# Substitutions in an antibody Fv against a putative archaeal nucleotidyltransferase

Target sequence: MNASGSKISLADERRERAVEEFVKRATQRYGNRIRSVTLFGSVARGAAGEESEIDILVVIDEEDFRLRRKLIGLSFDILLETGGDLSVKVLSDRDFQARKTHSFLRNVLAEGAKLA

Starting Fv: VH: EVQLVQSGAEVKKPGSSVKVSCKASGGTFELFVISWVRQAPGQGLEWMGAIYPILNTTNYAQKFQGRVTITADESTSTAYMELSSLRSEDTAVYYCARLHIVVLAFDYWGQGTLVTVSS VL: NFMLTQPHSVSESPGKTVTISCTRSSGSIGSRPVQWYQQRPGSAPTTVIYENSKRPSGVPDRFSGSIDSSSNSASLTISGLKTEDEADYYCQSSTSELFYAVFGGGTKLTVL

The two are predicted to dock like this:
Amino acid sequence: MNASGSKISLADERRERAVEEFVKRATQRYGNRIRSVTLFGSVARGAAGEESEIDILVVIDEEDFRLRRKLIGLSFDILLETGGDLSVKVLSDRDFQARKTHSFLRNVLAEGAKLA
Amino acid sequence: EVQLVQSGAEVKKPGSSVKVSCKASGGTFELFVISWVRQAPGQGLEWMGAIYPILNTTNYAQKFQGRVTITADESTSTAYMELSSLRSEDTAVYYCARLHIVVLAFDYWGQGTLVTVSS
Amino acid sequence: NFMLTQPHSVSESPGKTVTISCTRSSGSIGSRPVQWYQQRPGSAPTTVIYENSKRPSGVPDRFSGSIDSSSNSASLTISGLKTEDEADYYCQSSTSELFYAVFGGGTKLTVL
Repeated sequence: MNASGSKISLADERRERAVEEFVKRATQRYGNRIRSVTLFGSVARGAAGEESEIDILVVIDEEDFRLRRKLIGLSFDILLETGGDLSVKVLSDRDFQARKTHSFLRNVLAEGAKLA
Repeated sequence: EVQLVQSGAEVKKPGSSVKVSCKASGGTFELFVISWVRQAPGQGLEWMGAIYPILNTTNYAQKFQGRVTITADESTSTAYMELSSLRSEDTAVYYCARLHIVVLAFDYWGQGTLVTVSS
Repeated sequence: NFMLTQPHSVSESPGKTVTISCTRSSGSIGSRPVQWYQQRPGSAPTTVIYENSKRPSGVPDRFSGSIDSSSNSASLTISGLKTEDEADYYCQSSTSELFYAVFGGGTKLTVL
């Protein structure tokens, strides 16, 4: 067969399903509030172990305690449905801009994979 | 299993445009990140751009900005790449490929579409 | 953005071991996963290594990948070379831009 596919590990397939569901639900429900979605941490670097969590940073337009809880709540639902362990961190755009030079966000910006 | 099937070879004149299709099967098309990668004869692989249909989001390599347009039709599970103002240097095999959004690898490739630009 | 530089060609005898390098011009090689593709003439590329060192199912364990922070490079190593390993090999990484992929220039492996 000239068209070809590659069989990625079961752990990475489970991770892809979890990330896809998060992006789909977050953008369909709250898309007008989301400035960016970035995969970071050991998964984004290609250094994840079998049990590594999937780190996601969501930047929202302005601070909103209820929206933050809803976005984090998606990770719980997706864990139950897919087995993928999402660790969702939410920042307002203001906080993101203010902290870009700090080590955490510097690493996210240097090593992360932006999805939205 | 995911499969990507591309449209057939094309012969074009300089200054014209070409539109190559990439029909996907075996998955949920709107969740595929579809990239276009070309390869001139005897040369390496060159990323041109990508589309993520669920977000209707595109990105293009700077070299092709302004000449390339990548679109998707969810109803037919088909991505398209249109390259305008063709030159002889655009003679290449054009591949579509799916980017795995976690491992950042191209895990499925189309068979390639030869586009020949000659006077 | 950055570039990935590979040797233009390498050659080695059947049964021997070859290493193909992929050097990143700026930023750390370890900040993004590195993939390796094999391409035989007339065919689409296929993945032989992803996430620096993982093999897709069906790829022989004589293919291995690694990264080295001191030289800022990735390496594809093929041991027990077979004539069917003769192909072009490309490394690939990504940038922080949406879906943006960077390919190395490619290496022609000749098995003599």

The site on the nucleotidyltransferase centred on a helix bearing acidic D12, E13, E16 and E20 beside nonpolar V19 and V23. VH covered this helix, VL reached R45, G46 and the C-terminal strand, and both met the N-terminal loop around S6.

All structures and affinity changes here were computed, not measured in a lab. Binder residues carry a VH or VL prefix, unprefixed residues are the target's, and numbering is sequential along each chain. Each variant was compared with its parent, the best design up to then.

## VL L98R

VL L98R was expected to enhance affinity and became the parent. The CDR-L3 leucine had rested against K114, L115 and A116. Arginine kept the A116 contact but brought a positive charge near K114, so the contacts did not explain the gain.

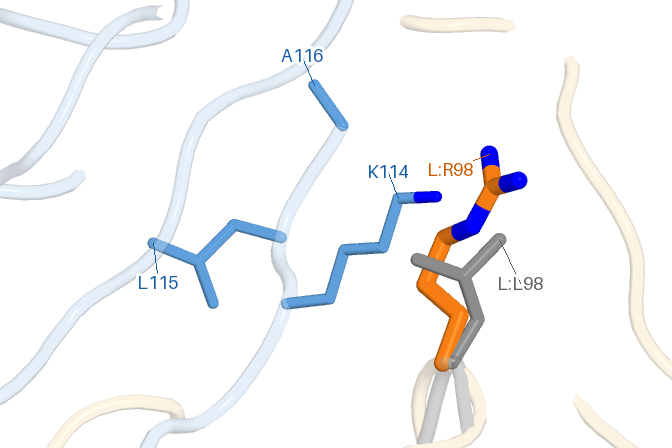
VL L98R, with the old side chain gray, the new one orange and target K114, L115 and A116 blue. In every panel, a dashed line is a polar contact in that particular model; only those that persist from model to model count as bonds in the text.

## VH H100N

Reduced affinity was predicted for VH H100N. The CDR-H3 histidine had touched I8 and hydrogen-bonded to E13 and E16. Asparagine held only E16, probably being too small to span the same surface, and neighbouring VH I101 lost its backbone hydrogen bond to E16.

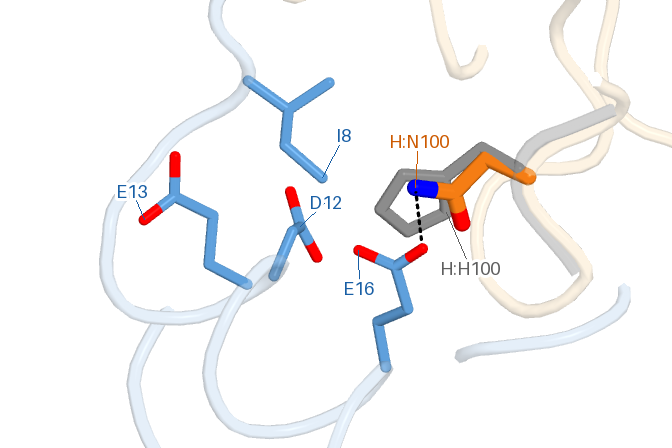
VH H100N with target I8, D12, E13 and E16.

## VH V102E

VH V102E was expected to reduce affinity sharply. Valine had nestled against R15, E16 and V19. The variant could not be placed reliably, but a longer, charged side chain likely fitted this snug spot poorly.

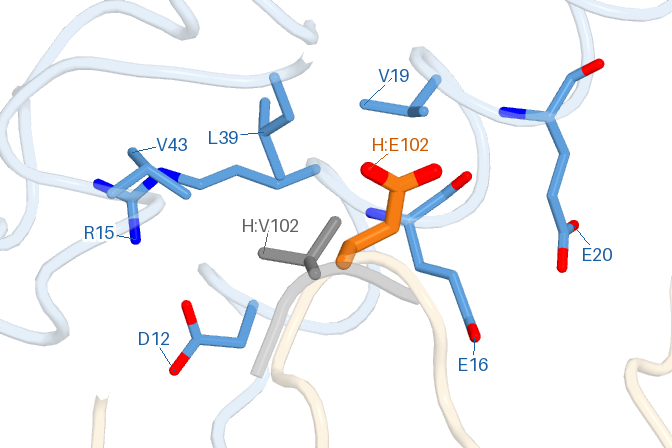
VH V102E overlaid on the parent's pose, near target R15, E16 and V19.

## VH Y52N + VL S57T

For VH Y52N + VL S57T, predicted affinity fell steeply. Tyrosine had covered V23, while serine made a backbone hydrogen bond with K7. With no dependable structure, lost aromatic packing and crowding by the branched threonine both remained possible causes.

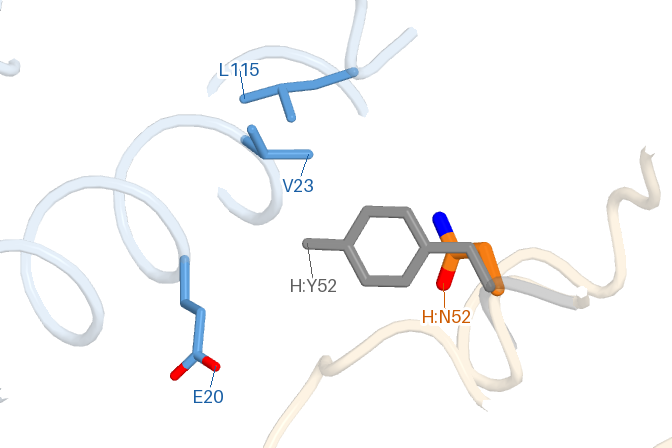
VH Y52N overlaid on the parent's pose, near target E20, V23 and L115.

## VH V103I + VL G30D

VH V103I + VL G30D was expected to reduce affinity. Isoleucine retained valine's contact with D12 but not I8, and VH I101 let go of E16, suggesting that the extra bulk shifted CDR-H3. VL position 30 only grazed R45, whether glycine or aspartate.

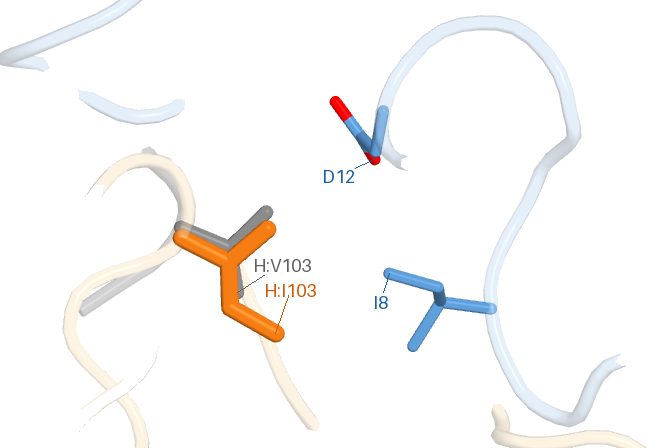
VH V103I with target I8 and D12.

## VH D107Y + VL R32W

A large loss of affinity was predicted for VH D107Y + VL R32W. Aspartate had sat near the like-charged E13, and arginine had hydrogen-bonded to the backbone of A110 and G112. Either new ring may have been too bulky, though the binding geometry was uncertain.

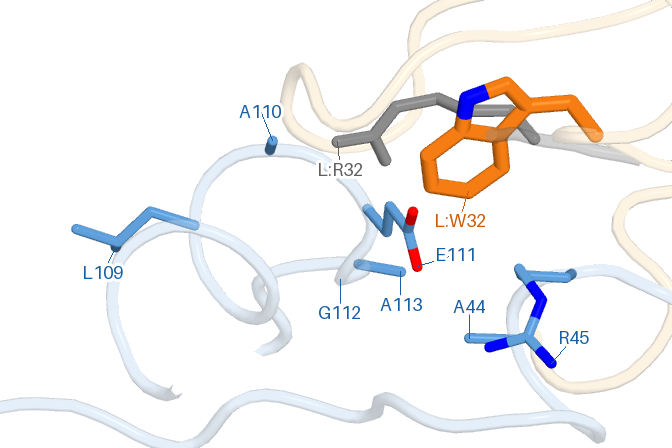
VL R32W with target A110, E111 and G112.

## VH R98L + VL R98F

VH R98L + VL R98F lowered the expected affinity. In VH, leucine gave up the salt bridge to E16 and found no lasting contact. In VL, phenylalanine leaned on L115 instead of A116. The missing salt bridge was a plausible cause, but the substitutions were not separated.

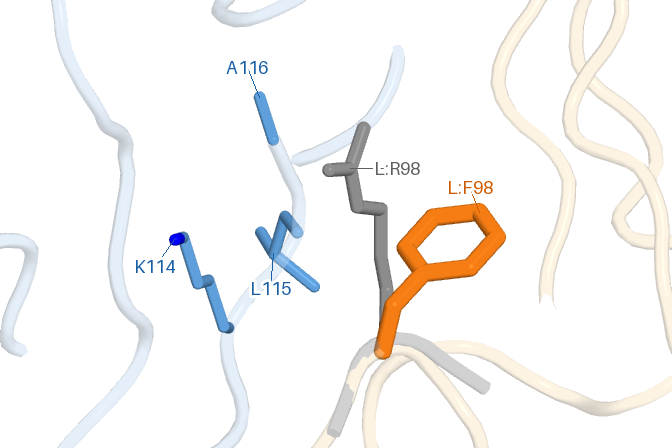
VL R98F with target K114, L115 and A116.

## VH E30D + VL R32H

VH E30D + VL R32H was expected to enhance affinity, and both substitutions were carried forward. The shorter aspartate lost a salt bridge to K24. Histidine hydrogen-bonded to the backbone of E111 and G112, where arginine had used A110 and G112, and VL S96 gained hydrogen bonds to the backbone of L109 and K114. A closer fit of VL along this segment may have outweighed the lost bridge.

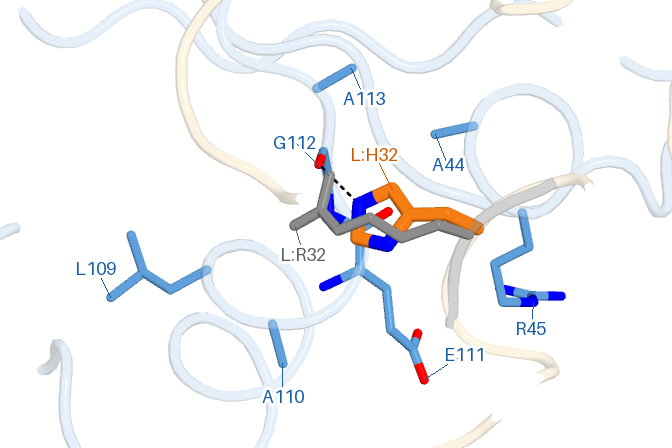
VL R32H with target L109, A110, E111 and G112.

## VL P33L + VL S57D

Predicted affinity dropped heavily with VL P33L + VL S57D. Proline had lain against R45 and G46, and serine had paired with the K7 backbone. Aspartate might seem a good partner for that lysine, but no trustworthy complex emerged to show what either new residue did.

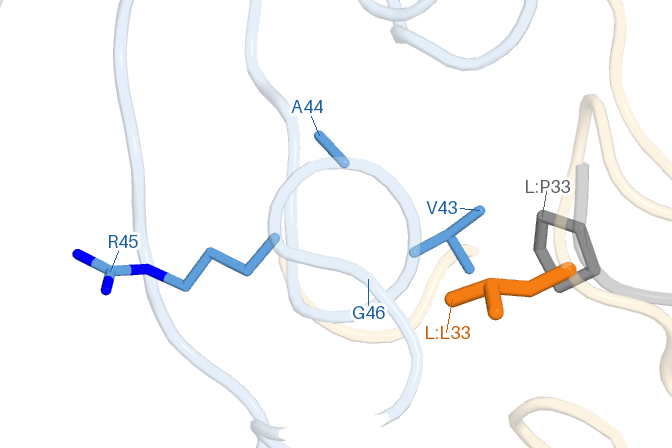
VL P33L with target V43, A44, R45 and G46.

## VH V102G + VH L104Y

VH V102G + VH L104Y was expected to reduce affinity greatly. Glycine removed the side chain that met R15, E16 and V19, while tyrosine enlarged the one facing A113. A cavity, crowding or both could have resulted, although the pose was unresolved.

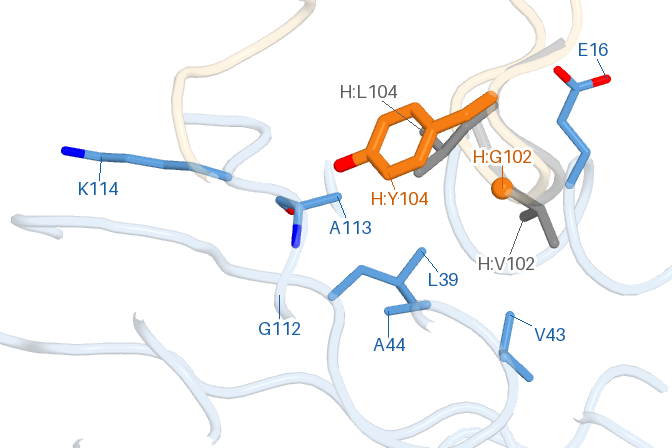
VH V102G + VH L104Y overlaid on the parent's pose, near target E16, L39 and A113.

## VL P33Y

VL P33Y gave a much lower predicted affinity. Tyrosine kept proline's contact with G46, exchanged R45 for V43 and hydrogen-bonded to the S42 backbone. Meanwhile VH I101 lost E16 and E20 and met L115, so making room for the ring apparently drew part of CDR-H3 off the helix.

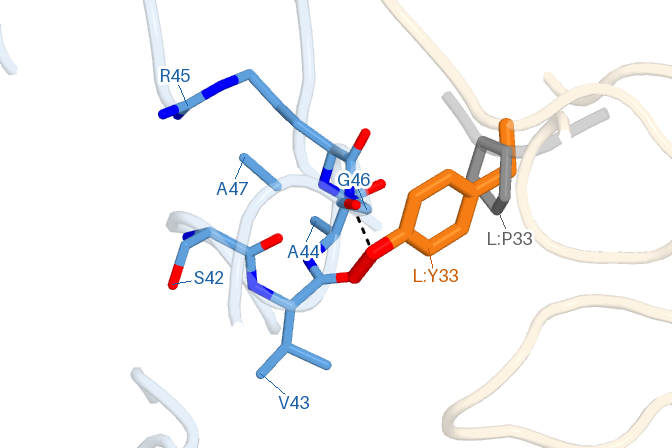
VL P33Y with target S42, V43, R45 and G46.

## VH P53I + VH D107Q

Enhanced affinity was expected from VH P53I + VH D107Q, which became the parent. VH position 53 had no persistent target contact before or after. Glutamine removed a negative charge beside E13 and hydrogen-bonded to that residue instead, also bonding to the S6 backbone and touching I8. VH R98 added a salt bridge to E20. Relief of repulsion was a reasonable explanation, though an indirect effect of the isoleucine could not be excluded.

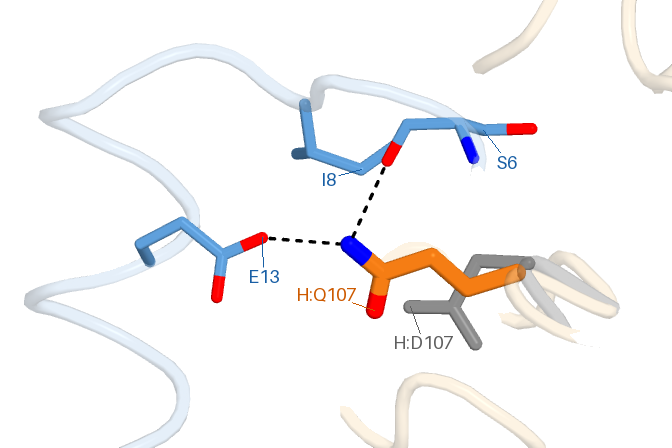
VH D107Q with target S6, I8 and E13.

## VH V103L + VH Y108S

VH V103L + VH Y108S left expected affinity essentially unchanged, so the parent stayed. Leucine reached I8 in addition to D12, while serine abandoned tyrosine's contact with G5. Nearby, VH V102 traded E16 for L39. Gains and losses may have cancelled.

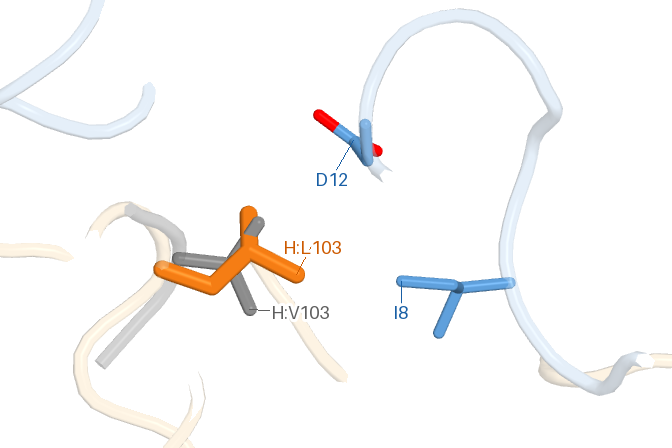
VH V103L with target I8 and D12.

## VH L31D + VL K54E

VH L31D + VL K54E was expected to reduce affinity severely. Leucine had lain across E20 and K24, and lysine had formed a salt bridge with D12. No reliable arrangement was found, but both substitutions would put acids beside target acids, making repulsion a likely cause.

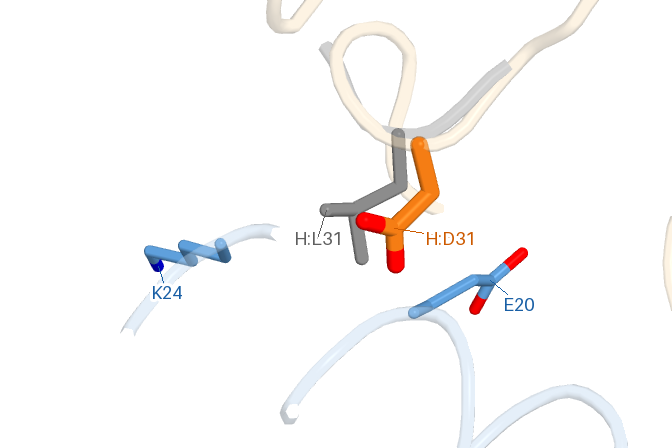
VH L31D overlaid on the parent's pose, near target E20 and K24.

## VH Y52K + VL E51Y

With VH Y52K + VL E51Y, modelled affinity was far lower. Lysine lost the aromatic contact with V23 and merely brushed K114 and L115, and VH L55 also left V23. The new VL tyrosine removed a like charge near D12 and engaged V43, G46 and A48, which apparently could not offset the lost packing.

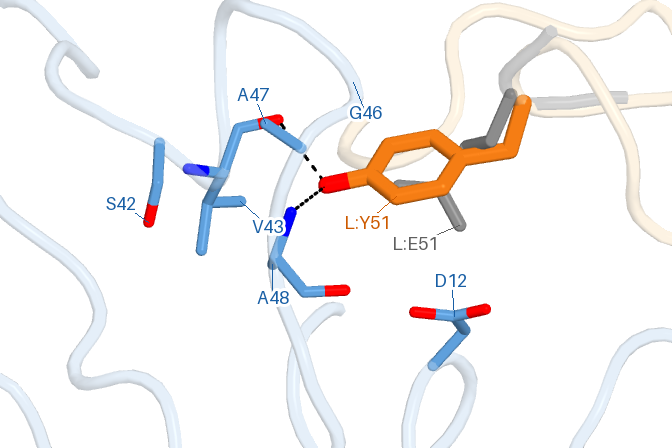
VL E51Y with target D12, V43, G46 and A48.

## VH V102K + VH Q107L

A steep reduction in affinity was predicted for VH V102K + VH Q107L. The pose was uncertain, but lysine would bring length and positive charge to valine's place beside R15, and leucine could not reproduce glutamine's side-chain hydrogen bonding around S6 and E13.

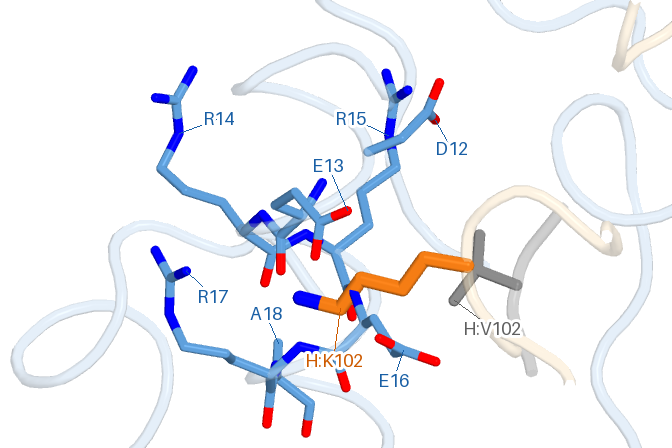
VH V102K overlaid on the parent's pose, near target D12, R15 and E16.

## VL R98Q

VL R98Q was expected to leave affinity about the same and was not kept. In this parent, arginine lay along K114, L115 and A116. Glutamine touched L115 and hydrogen-bonded to its backbone. Since arginine had earlier beaten leucine, the position seemed to suit a long polar side chain without needing a charge.

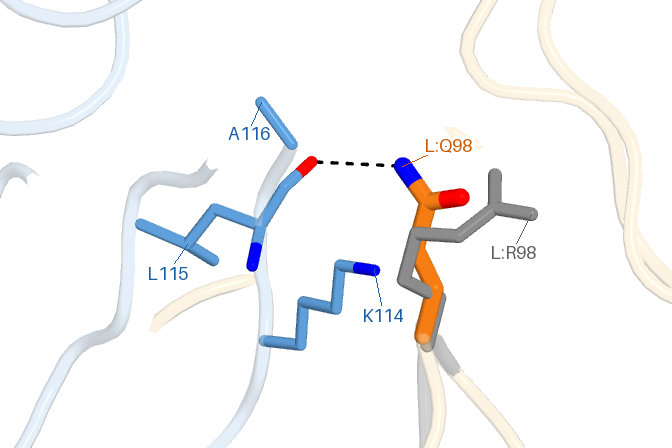
VL R98Q with target K114, L115 and A116.

## The best design and what the target wants

The best design carried VH E30D + VH P53I + VH D107Q + VL R32H + VL L98R, a combination expected to enhance affinity greatly over the start.

Final Fv: VH: EVQLVQSGAEVKKPGSSVKVSCKASGGTFDLFVISWVRQAPGQGLEWMGAIYIILNTTNYAQKFQGRVTITADESTSTAYMELSSLRSEDTAVYYCARLHIVVLAFQYWGQGTLVTVSS VL: NFMLTQPHSVSESPGKTVTISCTRSSGSIGSHPVQWYQQRPGSAPTTVIYENSKRPSGVPDRFSGSIDSSSNSASLTISGLKTEDEADYYCQSSTSERFYAVFGGGTKLTVL

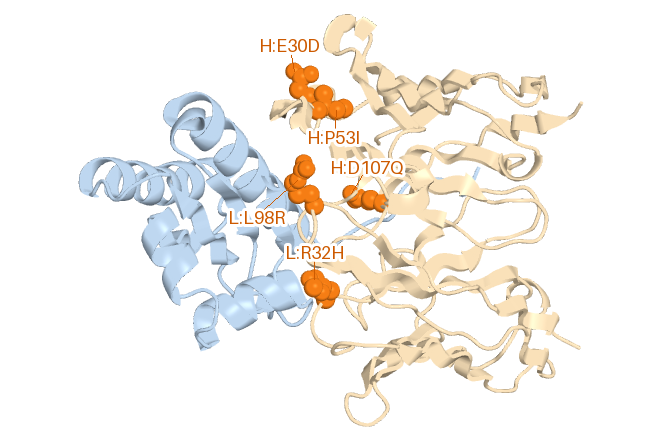
The final complex, with the target pale blue, the binder pale orange and side chains that differ from the start as orange spheres.

The predictions favored a close fit of CDR-H3 against the acidic helix, with compact, nonpolar VH V102 at its centre and VH H100 and VH I101 holding E16. Around them, they favored positive or neutral hydrogen-bonding partners for the target's acids: VH R98 for E16 and E20, VH Q107 for E13, and VL K54 for D12.

On the flanks, the preferred designs kept hydrophobic VH Y52 and VH L55 over V23, small VL P33 against G46, and VL H32 bonded to the backbone of E111 and G112. VL position 98 accepted arginine or glutamine. The clearest things to avoid were glutamate at VH 102, tyrosine at VL 33 and asparagine at VH 100. Paired substitutions also argued, less directly, against uncovering V23 or adding acids opposite D12 and E20.